# Single-residue changes in a minibinder against HPr

The target was the phosphocarrier protein HPr from Planctomycetota.

Target sequence: MAENSLTRVVTVNNSQGLHARPAHALVNLTSQYDCDIEIIRDGEAVDGKSILAILTLGAEQGIQLTLRATGRDADDALEALEEQFAKGFGENGDEAQEQESQTSG

Starting binder sequence: SNYLSKEEVIRRAERATGRLLEELGDGAPAKARILRRALSILKSAAENASPAMFYLLAREFFQIVPRLSREYAEELAQ

Here is the predicted structure of the unmutated complex.
């Protein structure tokens, strides 16, 4: 099959942004798919399979990112990533609850 | 063991950063920004992340440095 480059726009929903924990979860997911994945912020693309590279984007809550996937699993990867970005990679609610329950203020 | 402590990892990361920043000079400001940000992230992880996350990020840091150096050398050759 000829390679198709697919894109999807997502929003960072994590209250502390794409910091190390969600970035690690992101890479665990992207590593399962047979495709190249790039994450693009304001024209700056990074490897979607590198935790540290993702962190250098400095993507805070509310920032929109373009996901670009190329290869056999591109559509499936983008679908899974879109779902996980919407859920904050499972962190947003737990982190917010822990913050409230642990702080006296 | 106590292979490298977090402190020794950070010292090595700082030295590698310094050497690459000298190599880049003013010729690759985006790479310099990426490198400085990567170092800042690693230092923050030493204080705020699990040990497993810290050492994972450290491993990636030391892969990024030669990659940036190689990319810069390739750009100069074009």
């Amino acid at each position: 099959m000829a390679e198709n480059s697919l894109t999807r726009v997502v929003t960072v929903n994590n209250s502390q942004g794409l910091h190390a924990r969600p970035a690690h979860a992101l890479v665990n997911l992207t590593s399962q798919y047979d495709c190249d994945i790039e994450i693009i912020r304001d024209g700056e693309a990074v490897d979607g399979k590198s935790i540290l590279a993702i962190l250098t984007l400095g993507a805070e809550q509310g920032i929109q990112l373009t996901l670009r996937a190329t290869g056999r699993d591109a559509d499936d990867a983008l679908e899974a990533l879109e779902e996980q970005f919407a859920k904050g990679f499972g962190e947003n609610g737990d982190e917010a609850q822990e913050q409230e329950s642990q702080t006296s203020g | 063991s106590n292979y490298l402590s977090k402190e020794e990892v950070i010292r090595r990361a700082e030295r590698a950063t310094g050497r690459l920043l000298e190599e880049l000079g003013d010729g690759a400001p985006a790479k310099a920004r990426i490198l400085r940000r990567a170092l800042s992230i690693l230092k923050s992880a030493a204080e705020n992340a699990s040990p497993a996350m810290f050492y994972l990020l450290a491993r990636e840091f030391f892969q990024i440095v030669p990659r940036l150096s190689r990319e810069y050398a390739e750009e100069l050759a074009q």

Nothing was tested at the bench, so every structure and every effect on binding described here is a model's prediction.

Trial 1. With the change F61W, the binder underperformed in silico against the starting design, which served as the first reference. F61, in the binder's third helix, rested against target L52, and tryptophan kept that contact without adding another. The larger ring may have been harder to accommodate, although the contacts alone did not explain the loss. F61 was retained.

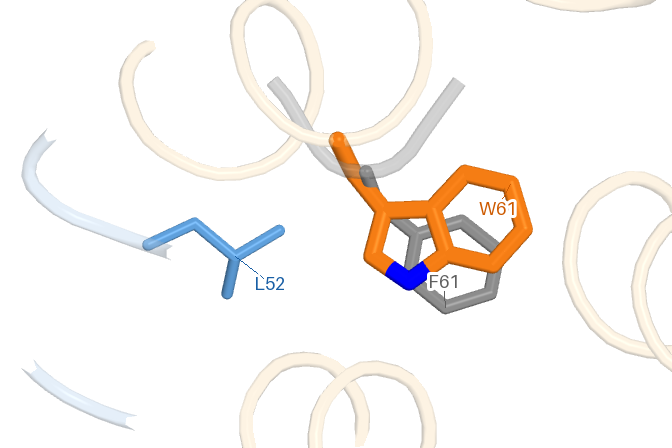
F61W beside target L52, with the old side chain in gray, the new one in orange and the target in blue. Here and below, any dashes link polar atoms that lie close in one sampled model; the discussion ignores those that don't recur across predictions.

Trial 2. E60V made the design far less likely to bind, by the model. From the third helix, binder E60 had lain against target S50, I51 and L52, forming hydrogen bonds to S50 and to the backbone of I51 and L52. With valine there, the binder could not be placed reliably on the target. A carboxylate suits the exposed backbone NH groups at the start of a helix, whereas a valine side chain cannot accept hydrogen bonds, so the change probably removed an anchor. It was discarded.

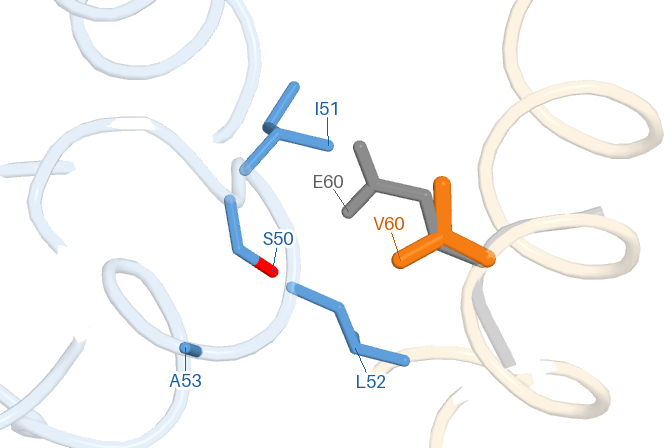
E60V with target S50, I51, L52 and A53.

Trial 3. The modelled interaction became much stronger with I34R. Isoleucine at this position in the binder's second helix had only grazed target E44 and T56. Arginine settled against both and formed a salt bridge with E44, while binder R67 gained a salt bridge with target D47. A long, positively charged side chain seemed well matched to this acidic stretch of target strand. The variant became the reference.

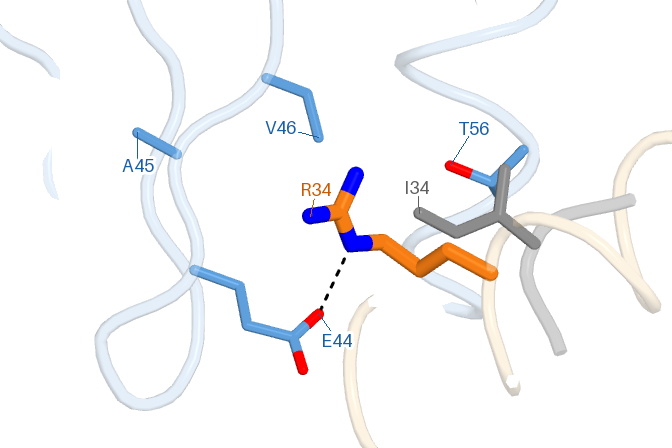
I34R with target E44, A45, V46 and T56.

Trial 4. F61Y weakened the modelled interaction and was not kept. Tyrosine touched target L52, as phenylalanine had, so the contacts offered no clear cause. Both tyrosine and tryptophan add bulk and a polar group, which suggested that a plain phenyl ring was a better fit beside this leucine.

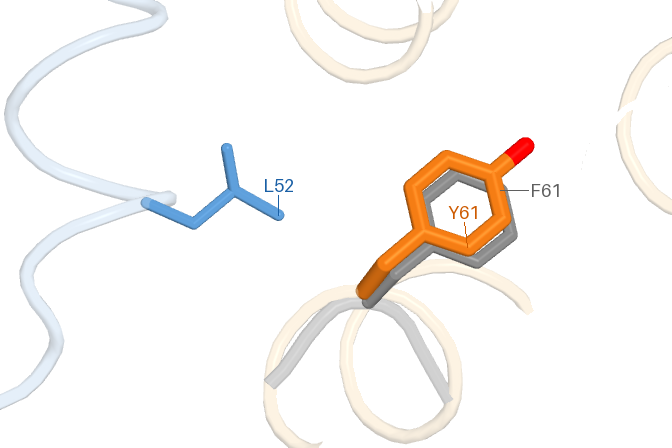
F61Y beside target L52.

Trial 5. The A38L variant underperformed the reference in silico. Binder A38, in the second helix, sat against target L52, and leucine reached target T56 as well. Binder L57 also picked up target L55, but contacts were lost between binder A30 and target E44, binder R34 and target T56, and binder I64 and target A53. The extra bulk probably shifted the helices on the target, costing more than it gained. Alanine stayed.

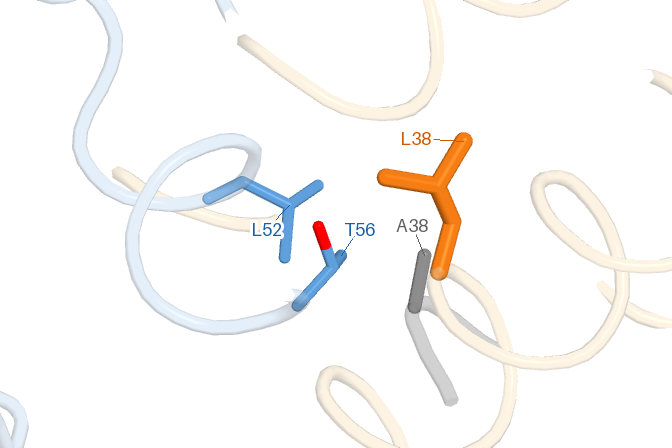
A38L with target L52 and T56.

Trial 6. P66E made the design far more likely to bind, by the model. Neither proline nor glutamate at this third-helix position made lasting contact with the target. The neighbouring binder residue R67, however, traded its salt bridge with target D47 for one with target E38 and gained a hydrogen bond to the backbone of target A45. Proline lacks the backbone NH that a regular helix needs, so its removal may have let the helix present R67 more favorably. This design, carrying both I34R and P66E, became the reference.

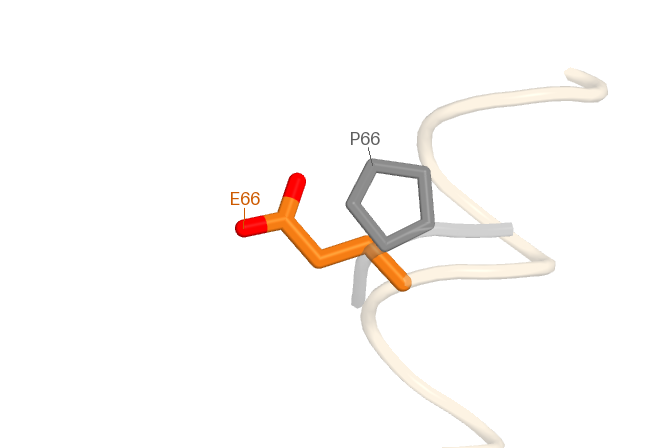
P66E, with no target residue near enough to be drawn.

Trial 7. After R67H, the modelled interaction was weaker. Arginine had reached target E38 and the backbone of target A45, whereas histidine found no stable partner. The salt bridge between binder K31 and target E44 also disappeared. Binder E60 gained a contact with target I51, and binder E71 no longer sat near the like charge of target E44, but these did not compensate. Histidine is shorter and mostly uncharged at neutral pH, which probably left it unable to do arginine's job. R67 was kept.

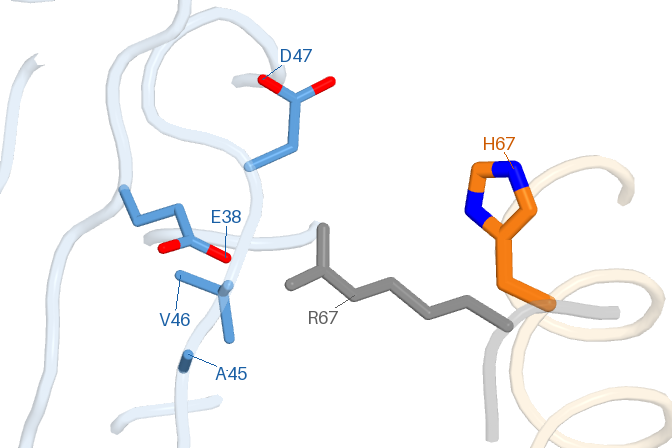
R67H with target E38, A45, V46 and D47.

Trial 8. S69E performed about the same as the reference in silico. Neither the serine nor the glutamate, in the binder's third helix, engaged the target consistently. An added negative charge seemed to matter little at this position, and the change was not carried forward.

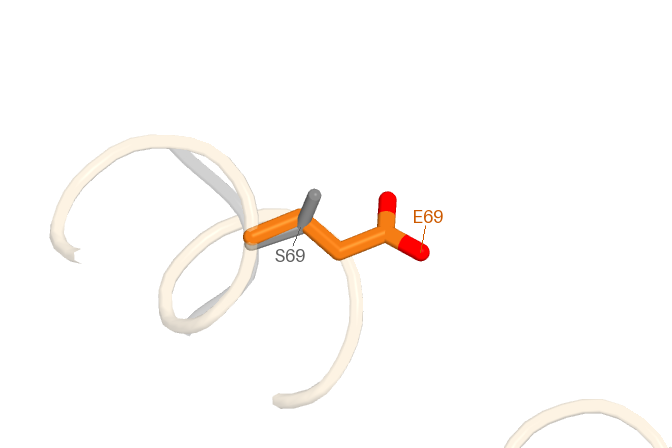
S69E, with no target residue within drawing range.

Trial 9. By the model, R37E left the design less likely to bind. Binder R37, in the second helix, had lain along target T56 and G58 and formed a hydrogen bond to the T56 backbone. Glutamate still touched T56 but lost both the hydrogen bond and G58. Farther away, binder R34 lost its close packing with target E44, and binder R67 its hydrogen bond to target A45. Arginine can donate a hydrogen bond to a backbone carbonyl and glutamate cannot, a likely reason for the decline. The reference stood.

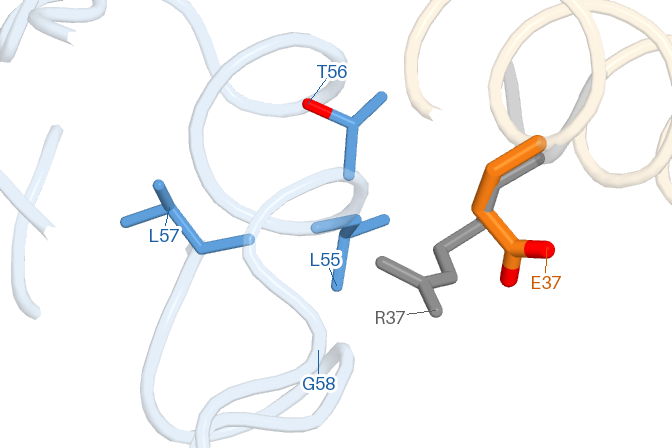
R37E with target L55, T56, L57 and G58.

Trial 10. E60G underperformed by a wide margin in silico. Glycine made only glancing contact with target S50 and L52, and the glutamate's hydrogen bonds were gone. Binder A30 and K31 also lost their hold on target E44, although binder M53 gained a contact with target H24. As with valine, the missing carboxylate was the probable cause, and glycine's flexibility may also have loosened the helix. The change was dropped.

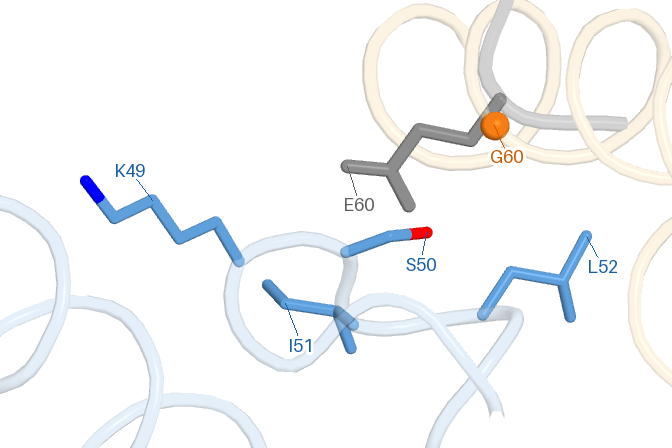
E60G with target K49, S50, I51 and L52.

Trial 11. I41Q sharply weakened the modelled interaction. From the binder's second helix, I41 had covered target L52 and L55, but the glutamine variant yielded no dependable arrangement of the complex. Burying a polar amide against leucines strips away its water without supplying hydrogen-bond partners, which could account for the loss. Isoleucine remained.

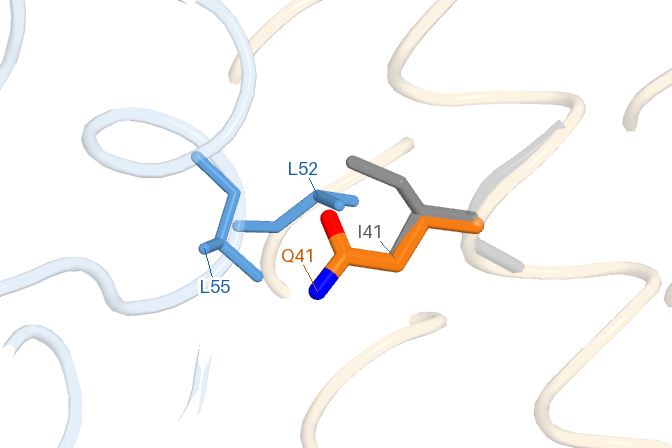
I41Q, with the variant superimposed on the reference's pose, beside target L52 and L55.

Trial 12. With R67L, the design was far less likely to bind, by the model. Leucine made no sustained target contact, giving up the salt bridge to target E38 and the hydrogen bond to target A45. Target E44 also lost its packing with binder A30 and R34 and its salt bridge with binder K31. New contacts from binder M53 to target H24 and from binder E60 to target I51 did not make up for this. Together with the histidine result, this suggested that the position needed both reach and positive charge, and R67 stayed.

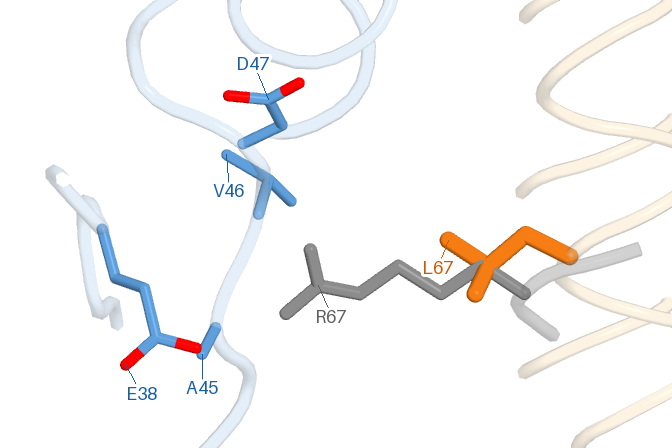
R67L with target E38, A45, V46 and D47.

Trial 13. I41F left the modelled interaction essentially unchanged. Phenylalanine lay against target L52 and L55, just as isoleucine had. This patch appeared to accept sizeable hydrophobic side chains of quite different shapes. With no clear gain, the reference kept I41.

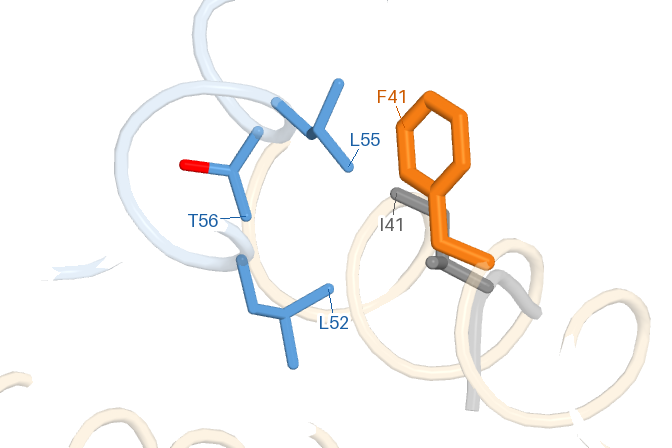
I41F with target L52, L55 and T56.

Trial 14. The E60D variant underperformed in silico. Aspartate preserved the hydrogen bonds to target S50 and the backbone of target I51 and L52. Elsewhere the contacts shifted: binder I41 reached target T56 and binder M53 reached target H24, while binder A30, K31 and E71 parted from target E44. Because aspartate is one methylene shorter, the binder may have had to move to keep those hydrogen bonds. The loss was smaller than with valine or glycine, consistent with the carboxylate mattering most, but E60 was retained.

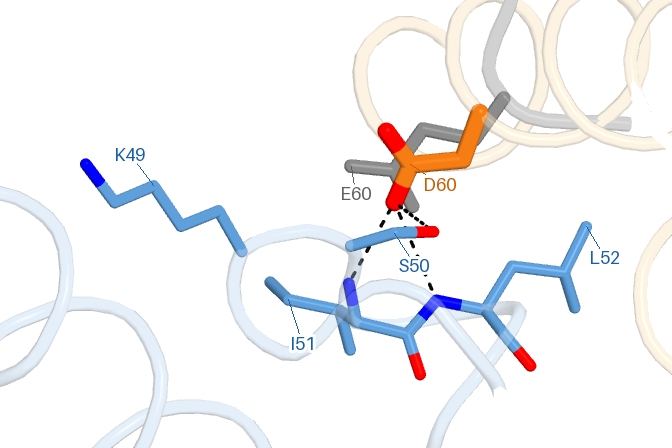
E60D with target K49, S50, I51 and L52.

Trial 15. The modelled interaction became much weaker with I41A, which was set aside. Alanine scarcely reached target L52 and L55, where isoleucine had fitted closely. Since phenylalanine was tolerated and glutamine was not, the position seemed to require both size and nonpolar character.

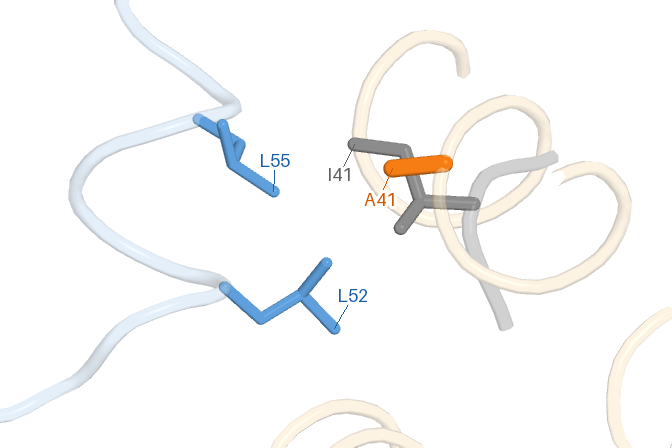
I41A with target L52 and L55.

Trial 16. R34I, which restored the starting residue, made the design less likely to bind, by the model. The salt bridge with target E44 vanished, and isoleucine merely brushed target A45, V46 and T56. Binder R67 lost its hydrogen bond to target A45, while binder I41 and E60 gained contacts with target T56 and I51, respectively. The reversal indicated that arginine still contributed with P66E present, so R34 was kept.

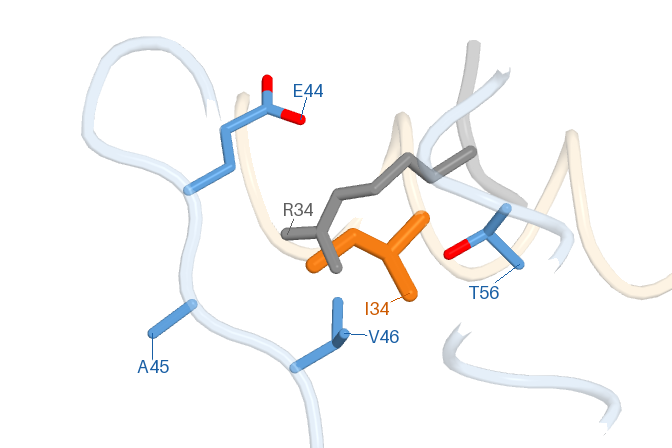
R34I with target E44, A45, V46 and T56.

Trial 17. E60S greatly underperformed the reference in silico. Serine touched target L52 but made none of the glutamate's hydrogen bonds, and binder L57 came away from target I51 and L52. Polarity alone was apparently insufficient, as a short, neutral hydroxyl has neither the reach nor the charge of glutamate. The change was rejected.

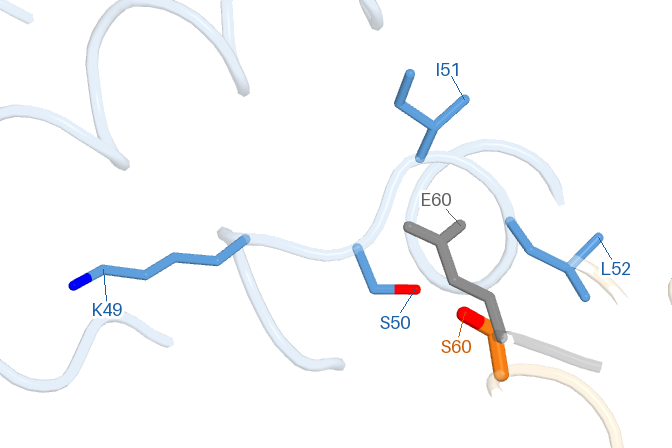
E60S with target K49, S50, I51 and L52.

Trial 18. With I64V, the design was about as likely to bind as the reference, by the model. Binder I64, in the third helix, touched target L52 and A53, whereas the smaller valine touched only A53. The lost contact seemed dispensable, perhaps because other binder residues still surrounded target L52. The change was not adopted.

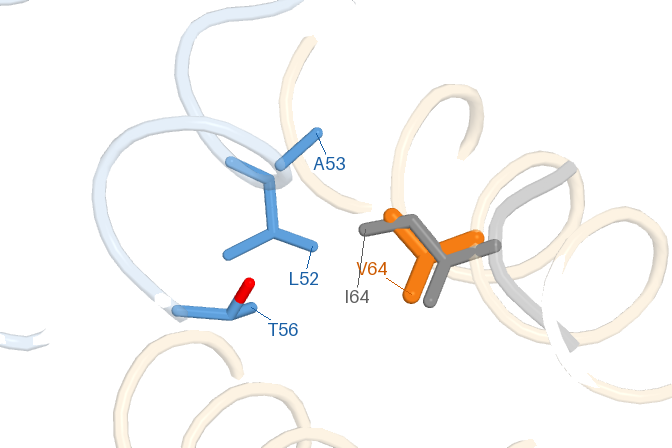
I64V with target L52, A53 and T56.

The best design overall carried I34R and P66E. It far outperformed the starting binder in silico, and its interface was predicted with confidence.

Final binder sequence: SNYLSKEEVIRRAERATGRLLEELGDGAPAKARRLRRALSILKSAAENASPAMFYLLAREFFQIVERLSREYAEELAQ

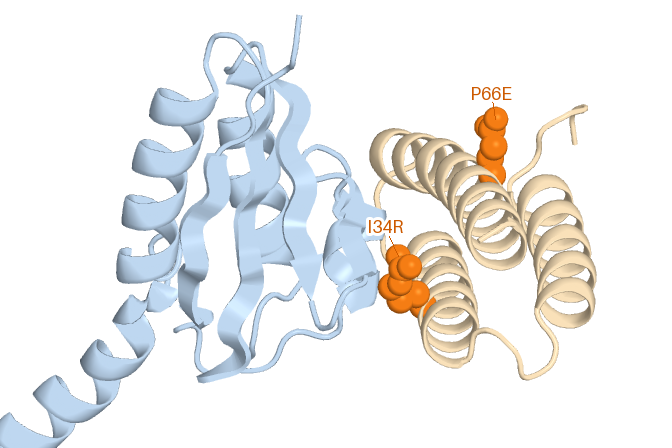
The final complex, with the target in pale blue, the binder in pale orange and the side chains changed by I34R and P66E as orange spheres.

Against this target, the predictions favored a hydrophobic centre beside a firm polar anchor. The anchor was glutamate at binder position 60, hydrogen-bonded to target S50 and the backbone of target I51 and L52. Aspartate was a poorer substitute, and valine, glycine and serine were far poorer. Around target I51, L52 and L55, binder A38, I41, L57, F61 and I64 formed the nonpolar surface. The model preferred a large hydrophobic residue at 41, either isoleucine or phenylalanine, a small one at 38 and phenylalanine at 61, and it accepted isoleucine or valine at 64.

Around that centre, the predictions favored arginine at binder positions 34 and 67, facing target E44 and E38, and at 37, reaching the backbone of target T56. They also strongly favored glutamate over proline at binder position 66, although it made no steady contact itself. The changes to avoid, by the model, were removing or shortening the acidic side chain at 60, placing a small or polar residue at 41, adding bulk at 38 or 61, and giving up any of the arginines at 34, 37 and 67.